User: How can a minibinder grip a surface that mixes exposed aromatic rings, charged side chains and open backbone groups? The target is 4a-hydroxytetrahydrobiopterin dehydratase from Pseudomonadota.

Target sequence: MPDDNNPIPHWQRQDLPPMLSRRFEFETYSETRRFLDGVAELAEAAQHYPNLSFGKTYVSVTLDADGKKVGPDLVALAQQIDSLVAGTP

Starting binder sequence: QSIEEILGLARAKLLNANDPDINVDELARELKRLIRKAARLASSMSPAQAMRLQIYRHDYKMKIEKLRNYKERKRAAEENGEEVEEEDDDD

Modelled complex:
Amino acid sequence: MPDDNNPIPHWQRQDLPPMLSRRFEFETYSETRRFLDGVAELAEAAQHYPNLSFGKTYVSVTLDADGKKVGPDLVALAQQIDSLVAGTP
Amino acid sequence: QSIEEILGLARAKLLNANDPDINVDELARELKRLIRKAARLASSMSPAQAMRLQIYRHDYKMKIEKLRNYKERKRAAEENGEEVEEEDDDD
Repeated sequence: MPDDNNPIPHWQRQDLPPMLSRRFEFETYSETRRFLDGVAELAEAAQHYPNLSFGKTYVSVTLDADGKKVGPDLVALAQQIDSLVAGTP
Repeated sequence: QSIEEILGLARAKLLNANDPDINVDELARELKRLIRKAARLASSMSPAQAMRLQIYRHDYKMKIEKLRNYKERKRAAEENGEEVEEEDDDD
């Protein structure tokens, strides 16, 4: 089995403190705004609220594990957020 | 007035901000009023509410800029006896 088989290869993982982060880039503000709405909906459904930094054409998302190890639920949330931009390589 | 009511008002104003005939100065004053209301409730905001307000506040600023640019173009076109198109594409 490959050691680098990672379901969230675009996310930076940090263990101290435990978190996942990824920067998303867009061509237009309308795309950025739509992504932000999607993240807000996913955060509400998961009851886990990311730290966001954003401008006209980018969003940096940080998922804090709240002092726990990064676990399957946080990875699943990262995958759901990735799906908001699916089909846009 | 509750946090959810303030967020609902912000969402509604963002949905209506695409109207090219909107009074931009009145819209900006309403944003300022909402920010003041949110500031009075900030200690009781959940993380979800704070995130939504952060997003709506940014979106509102972007739409105010777009509307002001449109109105300046419209005024300049009218001074030249021209019409301005409502479209924002660059065909």

Model: It has to cover nonpolar surface while giving partners to the polar groups it buries. The starting binder lays its third helix across the target's helical Y29, R33 and A40, strand residues L52 and F54, and loop residue Y49. Every structure and binding effect here is computed by a prediction model rather than measured.

User: Each design alters the parent sequence, the best binder so far. Which way does binding move with Q to L at position 54 and D to F at position 59?

Model: Sharply downward, by prediction. Both sit on the third helix. Binder Q54 hydrogen-bonds to the target's L52 backbone, while binder D59 hydrogen-bonds to Y29 and forms a salt bridge with R33. Hydrophobic replacements cannot supply those bonds, which may be why no reliable pose emerges.

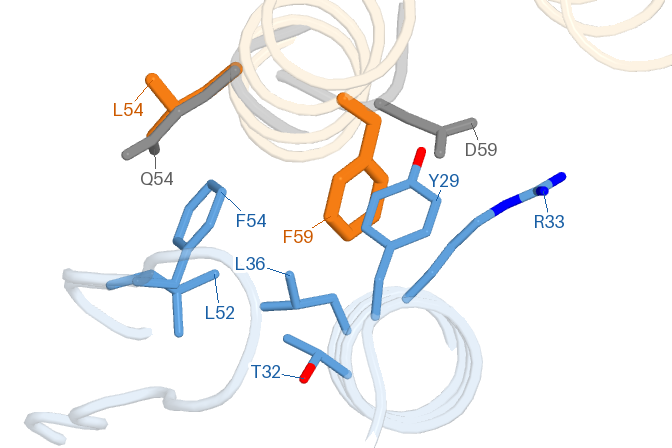
Q to L at position 54 and D to F at position 59 near target Y29, R33, L52 and F54, with old side chains gray, new ones orange and target residues blue. These views use one predicted model apiece and draw its polar contacts as dashes; only those that persist from model to model count as bonds in the text.

User: True or false: binding weakens with R to E at position 52 and I to E at position 55.

Model: True, predicted binding falls steeply, and the binder's placement becomes uncertain. Its R52, also on the third helix, has no steady contact, but I55 rests against target R33 and F54. Burying a carboxylate in place of that hydrocarbon is probably costly, though the charge reversal at 52 could contribute.

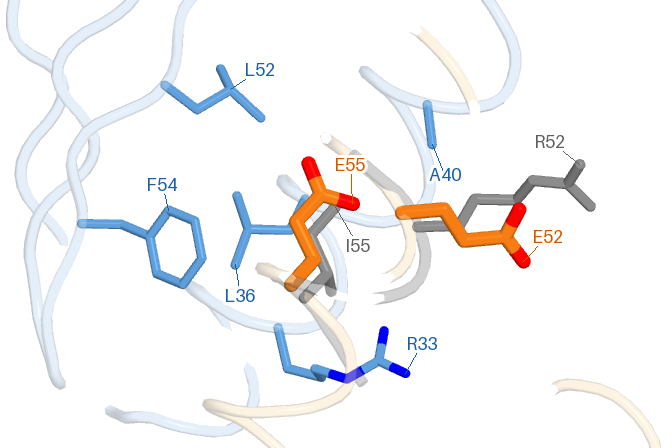
R to E at position 52 and I to E at position 55, overlaid on the parent's pose, near target R33, L36 and F54.

User: Assume M to L at position 51 and I to L at position 55. Is binding predicted to drop?

Model: Yes, and no dependable complex appears. Binder M51 nestles among target A40, A43, Y49, P50 and L52, one turn from I55. Both substitutions stay hydrophobic, so shape may matter: leucine is shorter than methionine and branches differently from isoleucine.

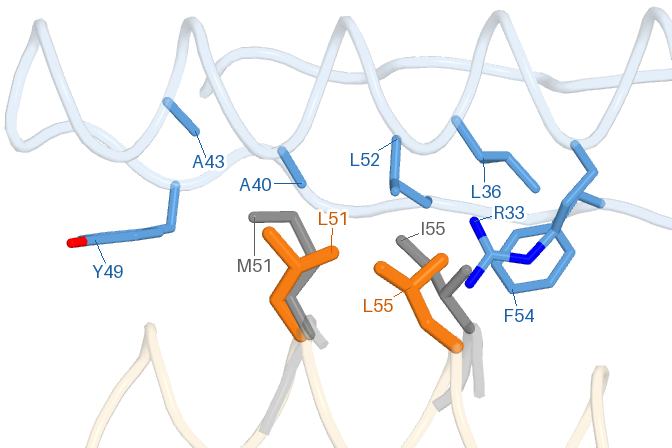
M to L at position 51 and I to L at position 55 near target A40, Y49, L52 and F54.

User: Would A to P at position 48 with H to R at position 58 help or hurt?

Model: It is expected to hurt, leaving the pose unresolved. Binder A48, early in the third helix, touches target Y49, and H58 lies against Y29, F54 and G55. Proline may distort the helix start, or the long, charged arginine may fit poorly.

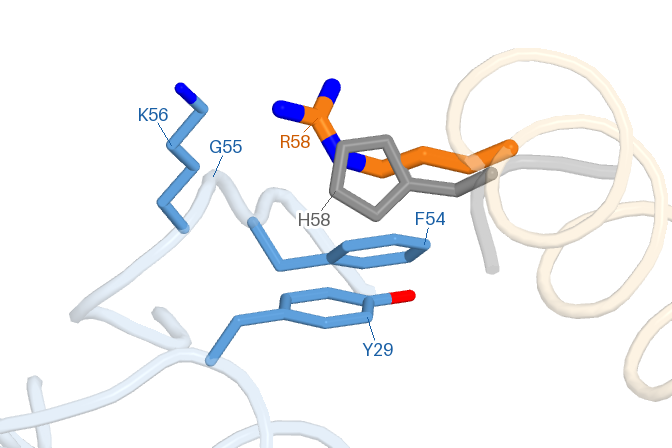
H to R at position 58 near target Y29, F54, G55 and K56.

User: Is it correct that I to T at position 55 with D to S at position 59 outperforms the parent sequence?

Model: Incorrect; it is predicted to underperform badly, with no trustworthy pose. Threonine keeps isoleucine's branching but offers target F54 less hydrocarbon, and serine cannot form the salt bridge to R33. Either loss could matter.

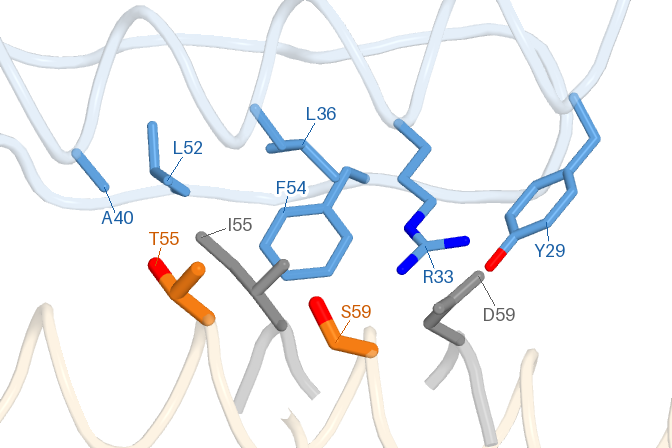
I to T at position 55 and D to S at position 59 near target Y29, R33 and F54.

User: Do I to M at position 55 and Y to F at position 56 disrupt association?

Model: Yes, modelled association weakens, and the docking is uncertain. Binder Y56 only grazes target R33 and loses just its hydroxyl. I suspect flexible methionine fills the space by R33 and F54 less well than isoleucine, but the effects cannot be separated.

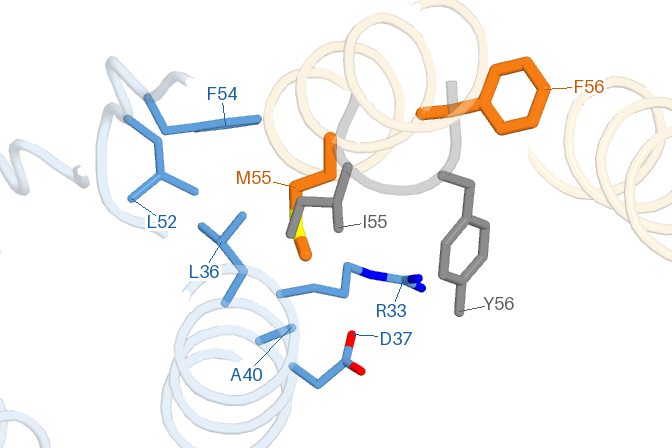
I to M at position 55 and Y to F at position 56 near target R33, L36 and F54.

User: Where does binding go with M to D at position 51 and I to P at position 55?

Model: Far downward in the prediction, without a credible pose. Aspartate brings charge to the largely nonpolar patch around target A40 and L52, while proline removes a backbone hydrogen bond within the binding helix. Both are plausible causes.

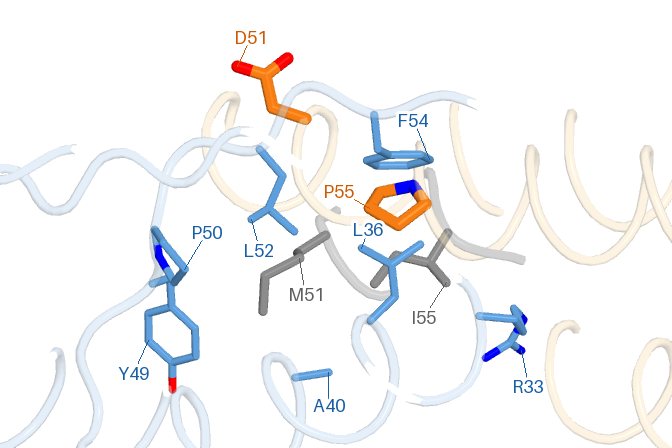
M to D at position 51 and I to P at position 55, overlaid on the parent's pose, near target A40, Y49, L52 and F54.

User: True or false: A to D at position 48 makes the binder less effective.

Model: False; predicted binding is about the same. Aspartate keeps alanine's contact with target Y49, although it approaches the like-charged E44. This edge position seems to tolerate the charge, but the parent sequence stays.

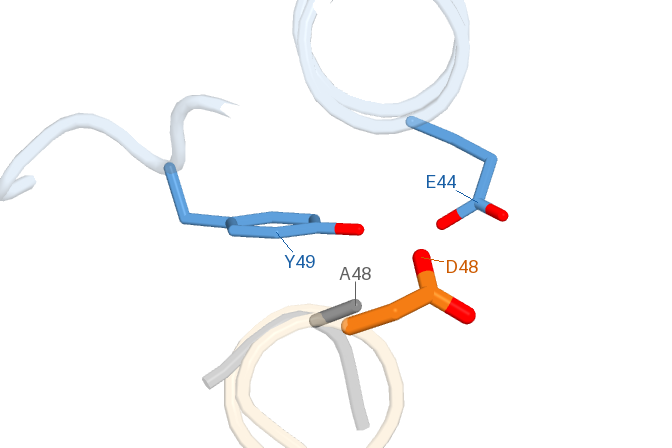
A to D at position 48 beside target E44 and Y49.

User: Suppose K to E at position 37 and H to N at position 58. Should binding drop?

Model: No, it is predicted to rise, and this becomes the parent sequence. Binder position 37, on the second helix, has no steady target contact either way. The smaller N58 keeps target F54 but gives up Y29 and G55, and binder I55 also loses F54. These thinner contacts do not explain the gain, and neither substitution can claim it alone.

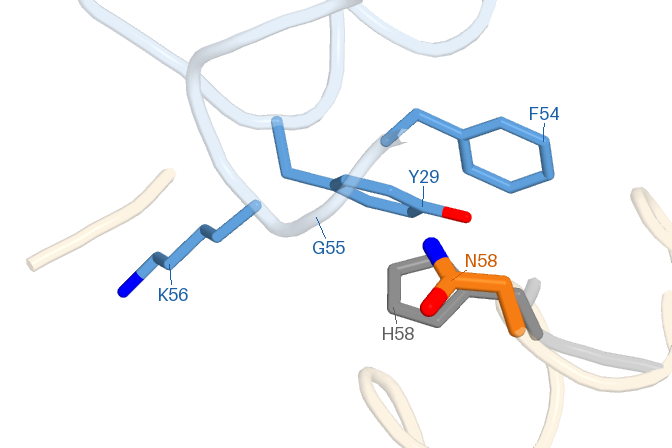
H to N at position 58 near target Y29, F54, G55 and K56.

User: Do A to I at position 10 and N to D at position 23 help or hurt?

Model: They help in the model, and both carry forward. Position 10 is on the binder's first helix and 23 is in a loop, with no steady target contact before or after. An effect on the binder's own fold is possible, but unproven.

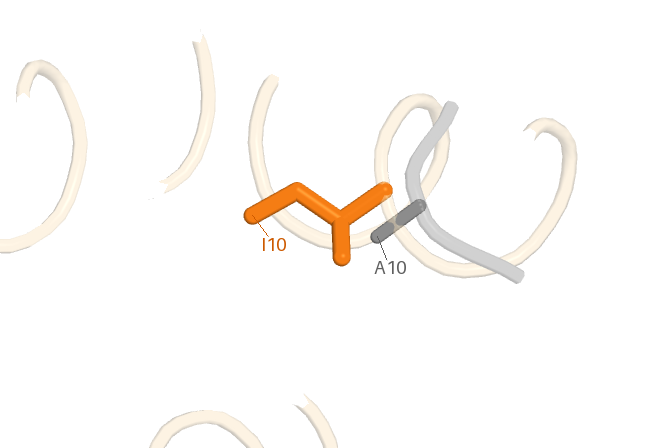
A to I at position 10, with no target residue close enough to draw.

User: Is it right that A to M at position 48 with D to Y at position 59 beats the parent sequence?

Model: No, predicted binding is far weaker, and the pose is unreliable. Methionine adds bulk where alanine meets target Y49. Tyrosine removes the carboxylate linking the binder to Y29 and R33, the likelier problem given the earlier designs that replace D59.

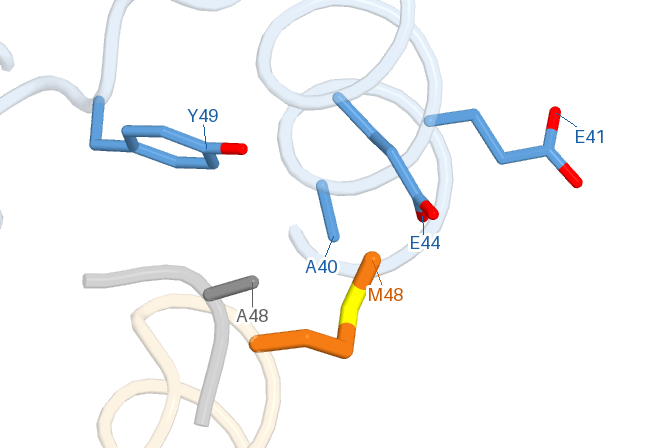
A to M at position 48 near target A40, E44 and Y49.

User: Is association disrupted by A to L at position 38 and Q to K at position 54?

Model: Yes, it is computed to weaken. Binder position 38, on the second helix, stays off the target. Lysine at 54 still leans on target F54 but lacks glutamine's hydrogen bond to the L52 backbone, suggesting that the amide suits this exposed strand edge.

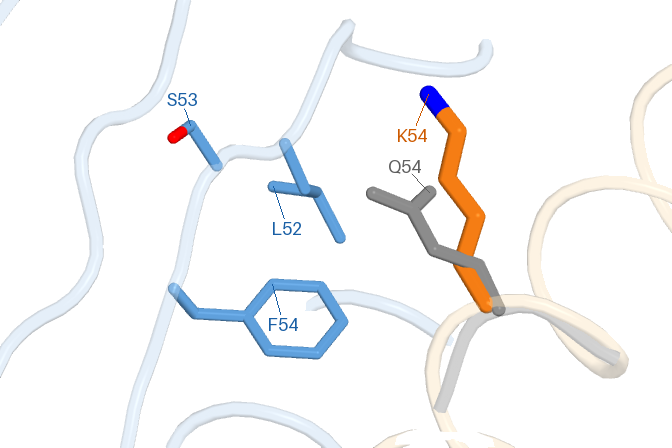
Q to K at position 54 beside target L52, S53 and F54.

User: Which direction does binding take with A to S at position 48 and M to N at position 62?

Model: Steeply downward, as predicted. Serine keeps target Y49 and even adds a hydrogen bond to E44. Farther along the helix, binder M62 spans target Y29 and K56, whereas the shorter, polar asparagine reaches only Y29. That lost coverage may outweigh the new bond.

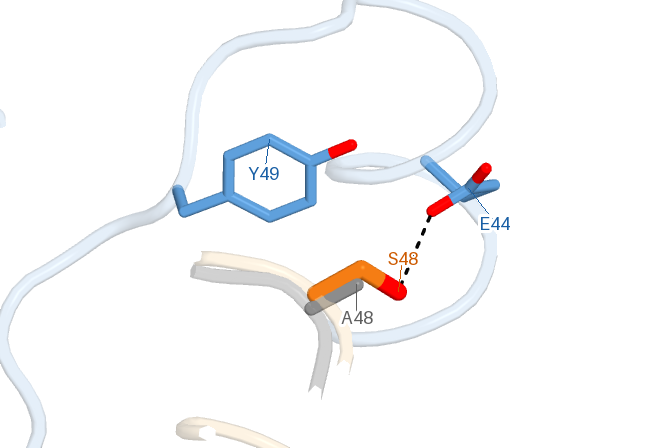
A to S at position 48 beside target E44 and Y49.

User: True or false: N to W at position 58 with M to F at position 62 binds less well than the parent sequence.

Model: True, according to the prediction. Tryptophan extends beyond asparagine's contact with target F54 to Y29, T32, R33, L36 and G55, and phenylalanine retains Y29 and K56. Broader contact need not mean better fit; the rigid rings may crowd the interface.

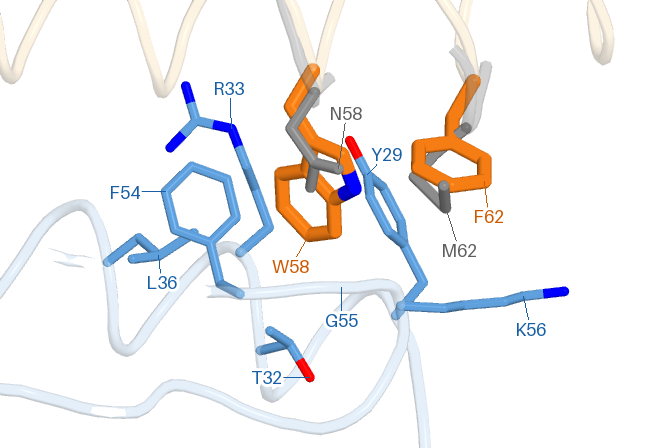
N to W at position 58 and M to F at position 62 near target Y29, R33, F54 and K56.

User: Assume D to N at position 91. Is a drop expected?

Model: No, predicted binding stays roughly level, and the parent sequence is kept. The binder's last residue trades contact with target S30 for a faint brush with K56, so its charge seems dispensable here.

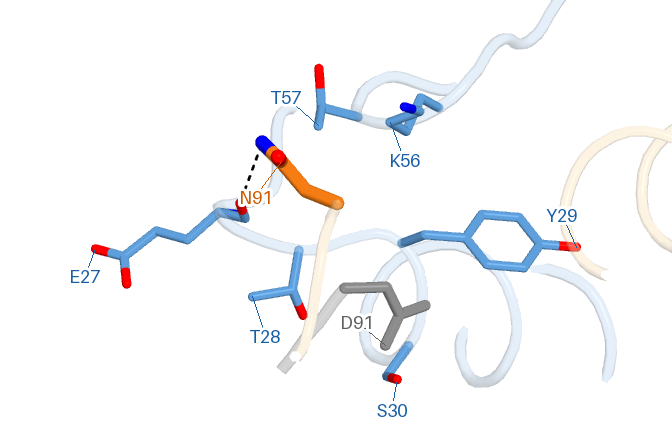
D to N at position 91 near target T28, S30 and K56.

User: Would Y to K at position 56 and D to E at position 59 help or hurt?

Model: They are predicted to hurt greatly, with no convincing pose. Glutamate keeps the charge, but its extra length may misalign the bonds to target Y29 and R33. Lysine also puts a positive charge where tyrosine skims R33, so repulsion is another possibility.

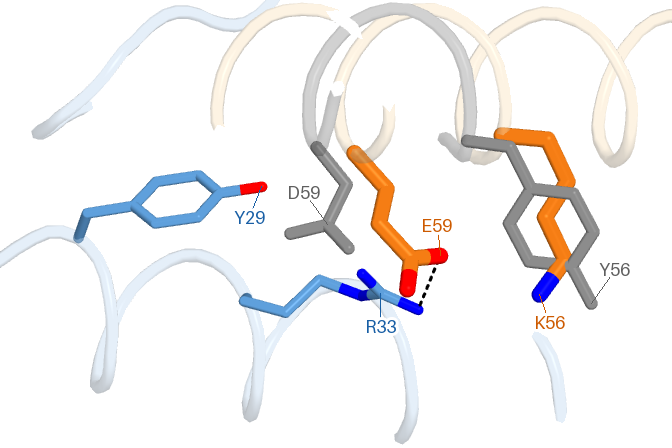
Y to K at position 56 and D to E at position 59 near target Y29 and R33.

User: Is it correct that E to L at position 87 with D to L at position 90 outperforms the parent sequence?

Model: Correct, by prediction, and both are retained. They lie in the binder's acidic tail, where E87 has no steady contact and D90 just brushes target T28. Neither leucine engages the target, but binder D91 gains a hydrogen bond to S30. Reduced charge may let the tail settle differently.

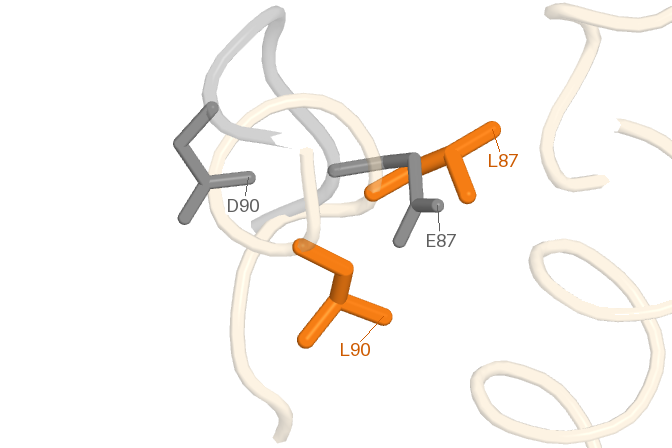
E to L at position 87 and D to L at position 90, with the old binder overlaid on the new pose and no target residue close enough to draw.

User: Do Q to S at position 54 and M to F at position 62 disrupt association?

Model: Yes, modelled association declines. Serine loses the bond to the target's L52 backbone and hardly reaches F54. Phenylalanine keeps Y29 and K56 and adds G55. The missing bond is a likely cause, though this phenylalanine also appears in an earlier weaker design.

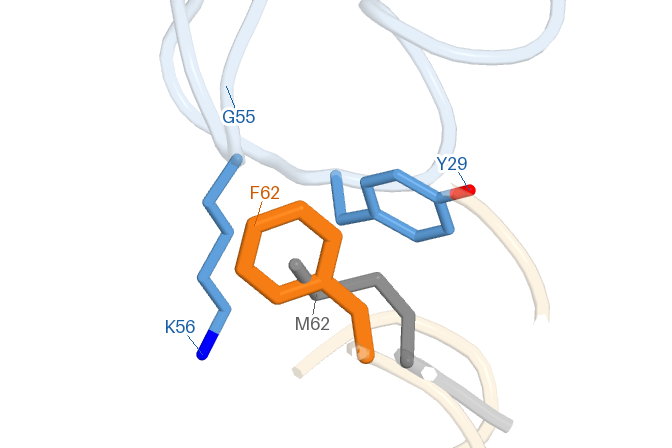
M to F at position 62 near target Y29, G55 and K56.

User: Which way does binding move with K to G at position 63?

Model: Upward in the prediction, so glycine is kept. This third-helix position has no steady target contact before or after, yet binder N58 gains hydrogen bonds to target Y29 and the G55 backbone. Glycine's flexibility may let the helix adjust. The gain comes despite binder R11, on the first helix, approaching the like-charged target R33.

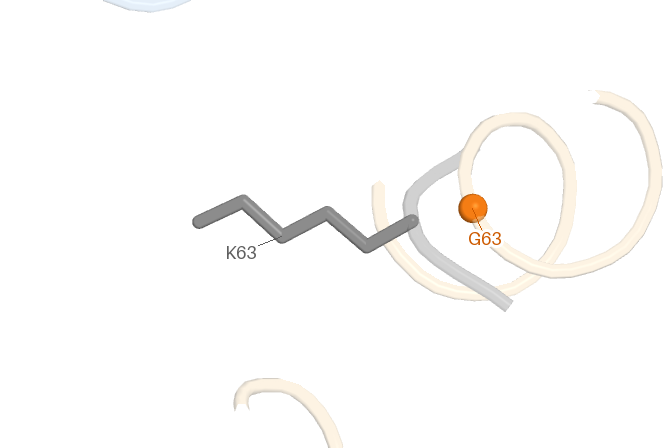
K to G at position 63, with no target residue close enough to draw.

User: Which design is best overall?

Model: That last one, carrying I10, D23, E37, N58, G63, L87 and L90. It is predicted to bind far better than the starting binder, with a confidently modelled interface.

Final binder sequence: QSIEEILGLIRAKLLNANDPDIDVDELARELKRLIREAARLASSMSPAQAMRLQIYRNDYKMGIEKLRNYKERKRAAEENGEEVEELDDLD

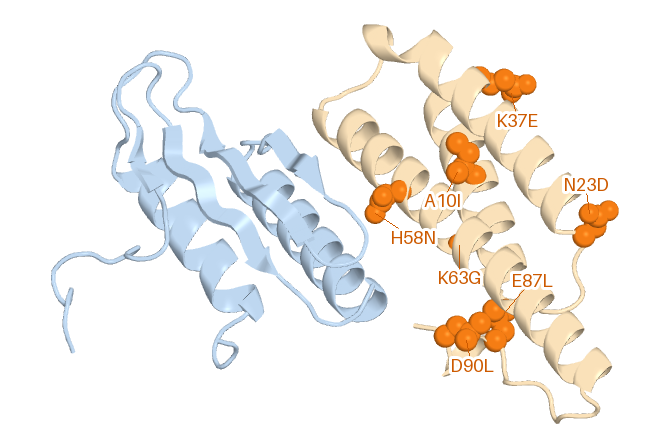
The final complex, with the target pale blue, the binder pale orange and side chains that differ from the start as orange spheres.

User: What does this target want from a binder?

Model: The predictions favor a helix combining fitted hydrophobic side chains with precisely placed polar ones. Binder M51 covers target A40, Y49 and L52, I55 meets R33 and L36, and M62 spans Y29 and K56. Among the polar residues, binder Q54 bonds to the target's L52 backbone, N58 to Y29 and the G55 backbone, and D59 to Y29 and R33. At the edges, binder P47 and A48 touch target Y49, with aspartate tolerated at 48, and D91 reaches S30.

The predictions disfavor replacing binder M51, Q54, I55, D59 or M62, even conservatively, and putting bulky arginine or tryptophan at 58. Those changes all come in pairs, so individual blame remains uncertain. The modelled gains come mostly from designs that alter residues outside the main contact surface while preserving this core.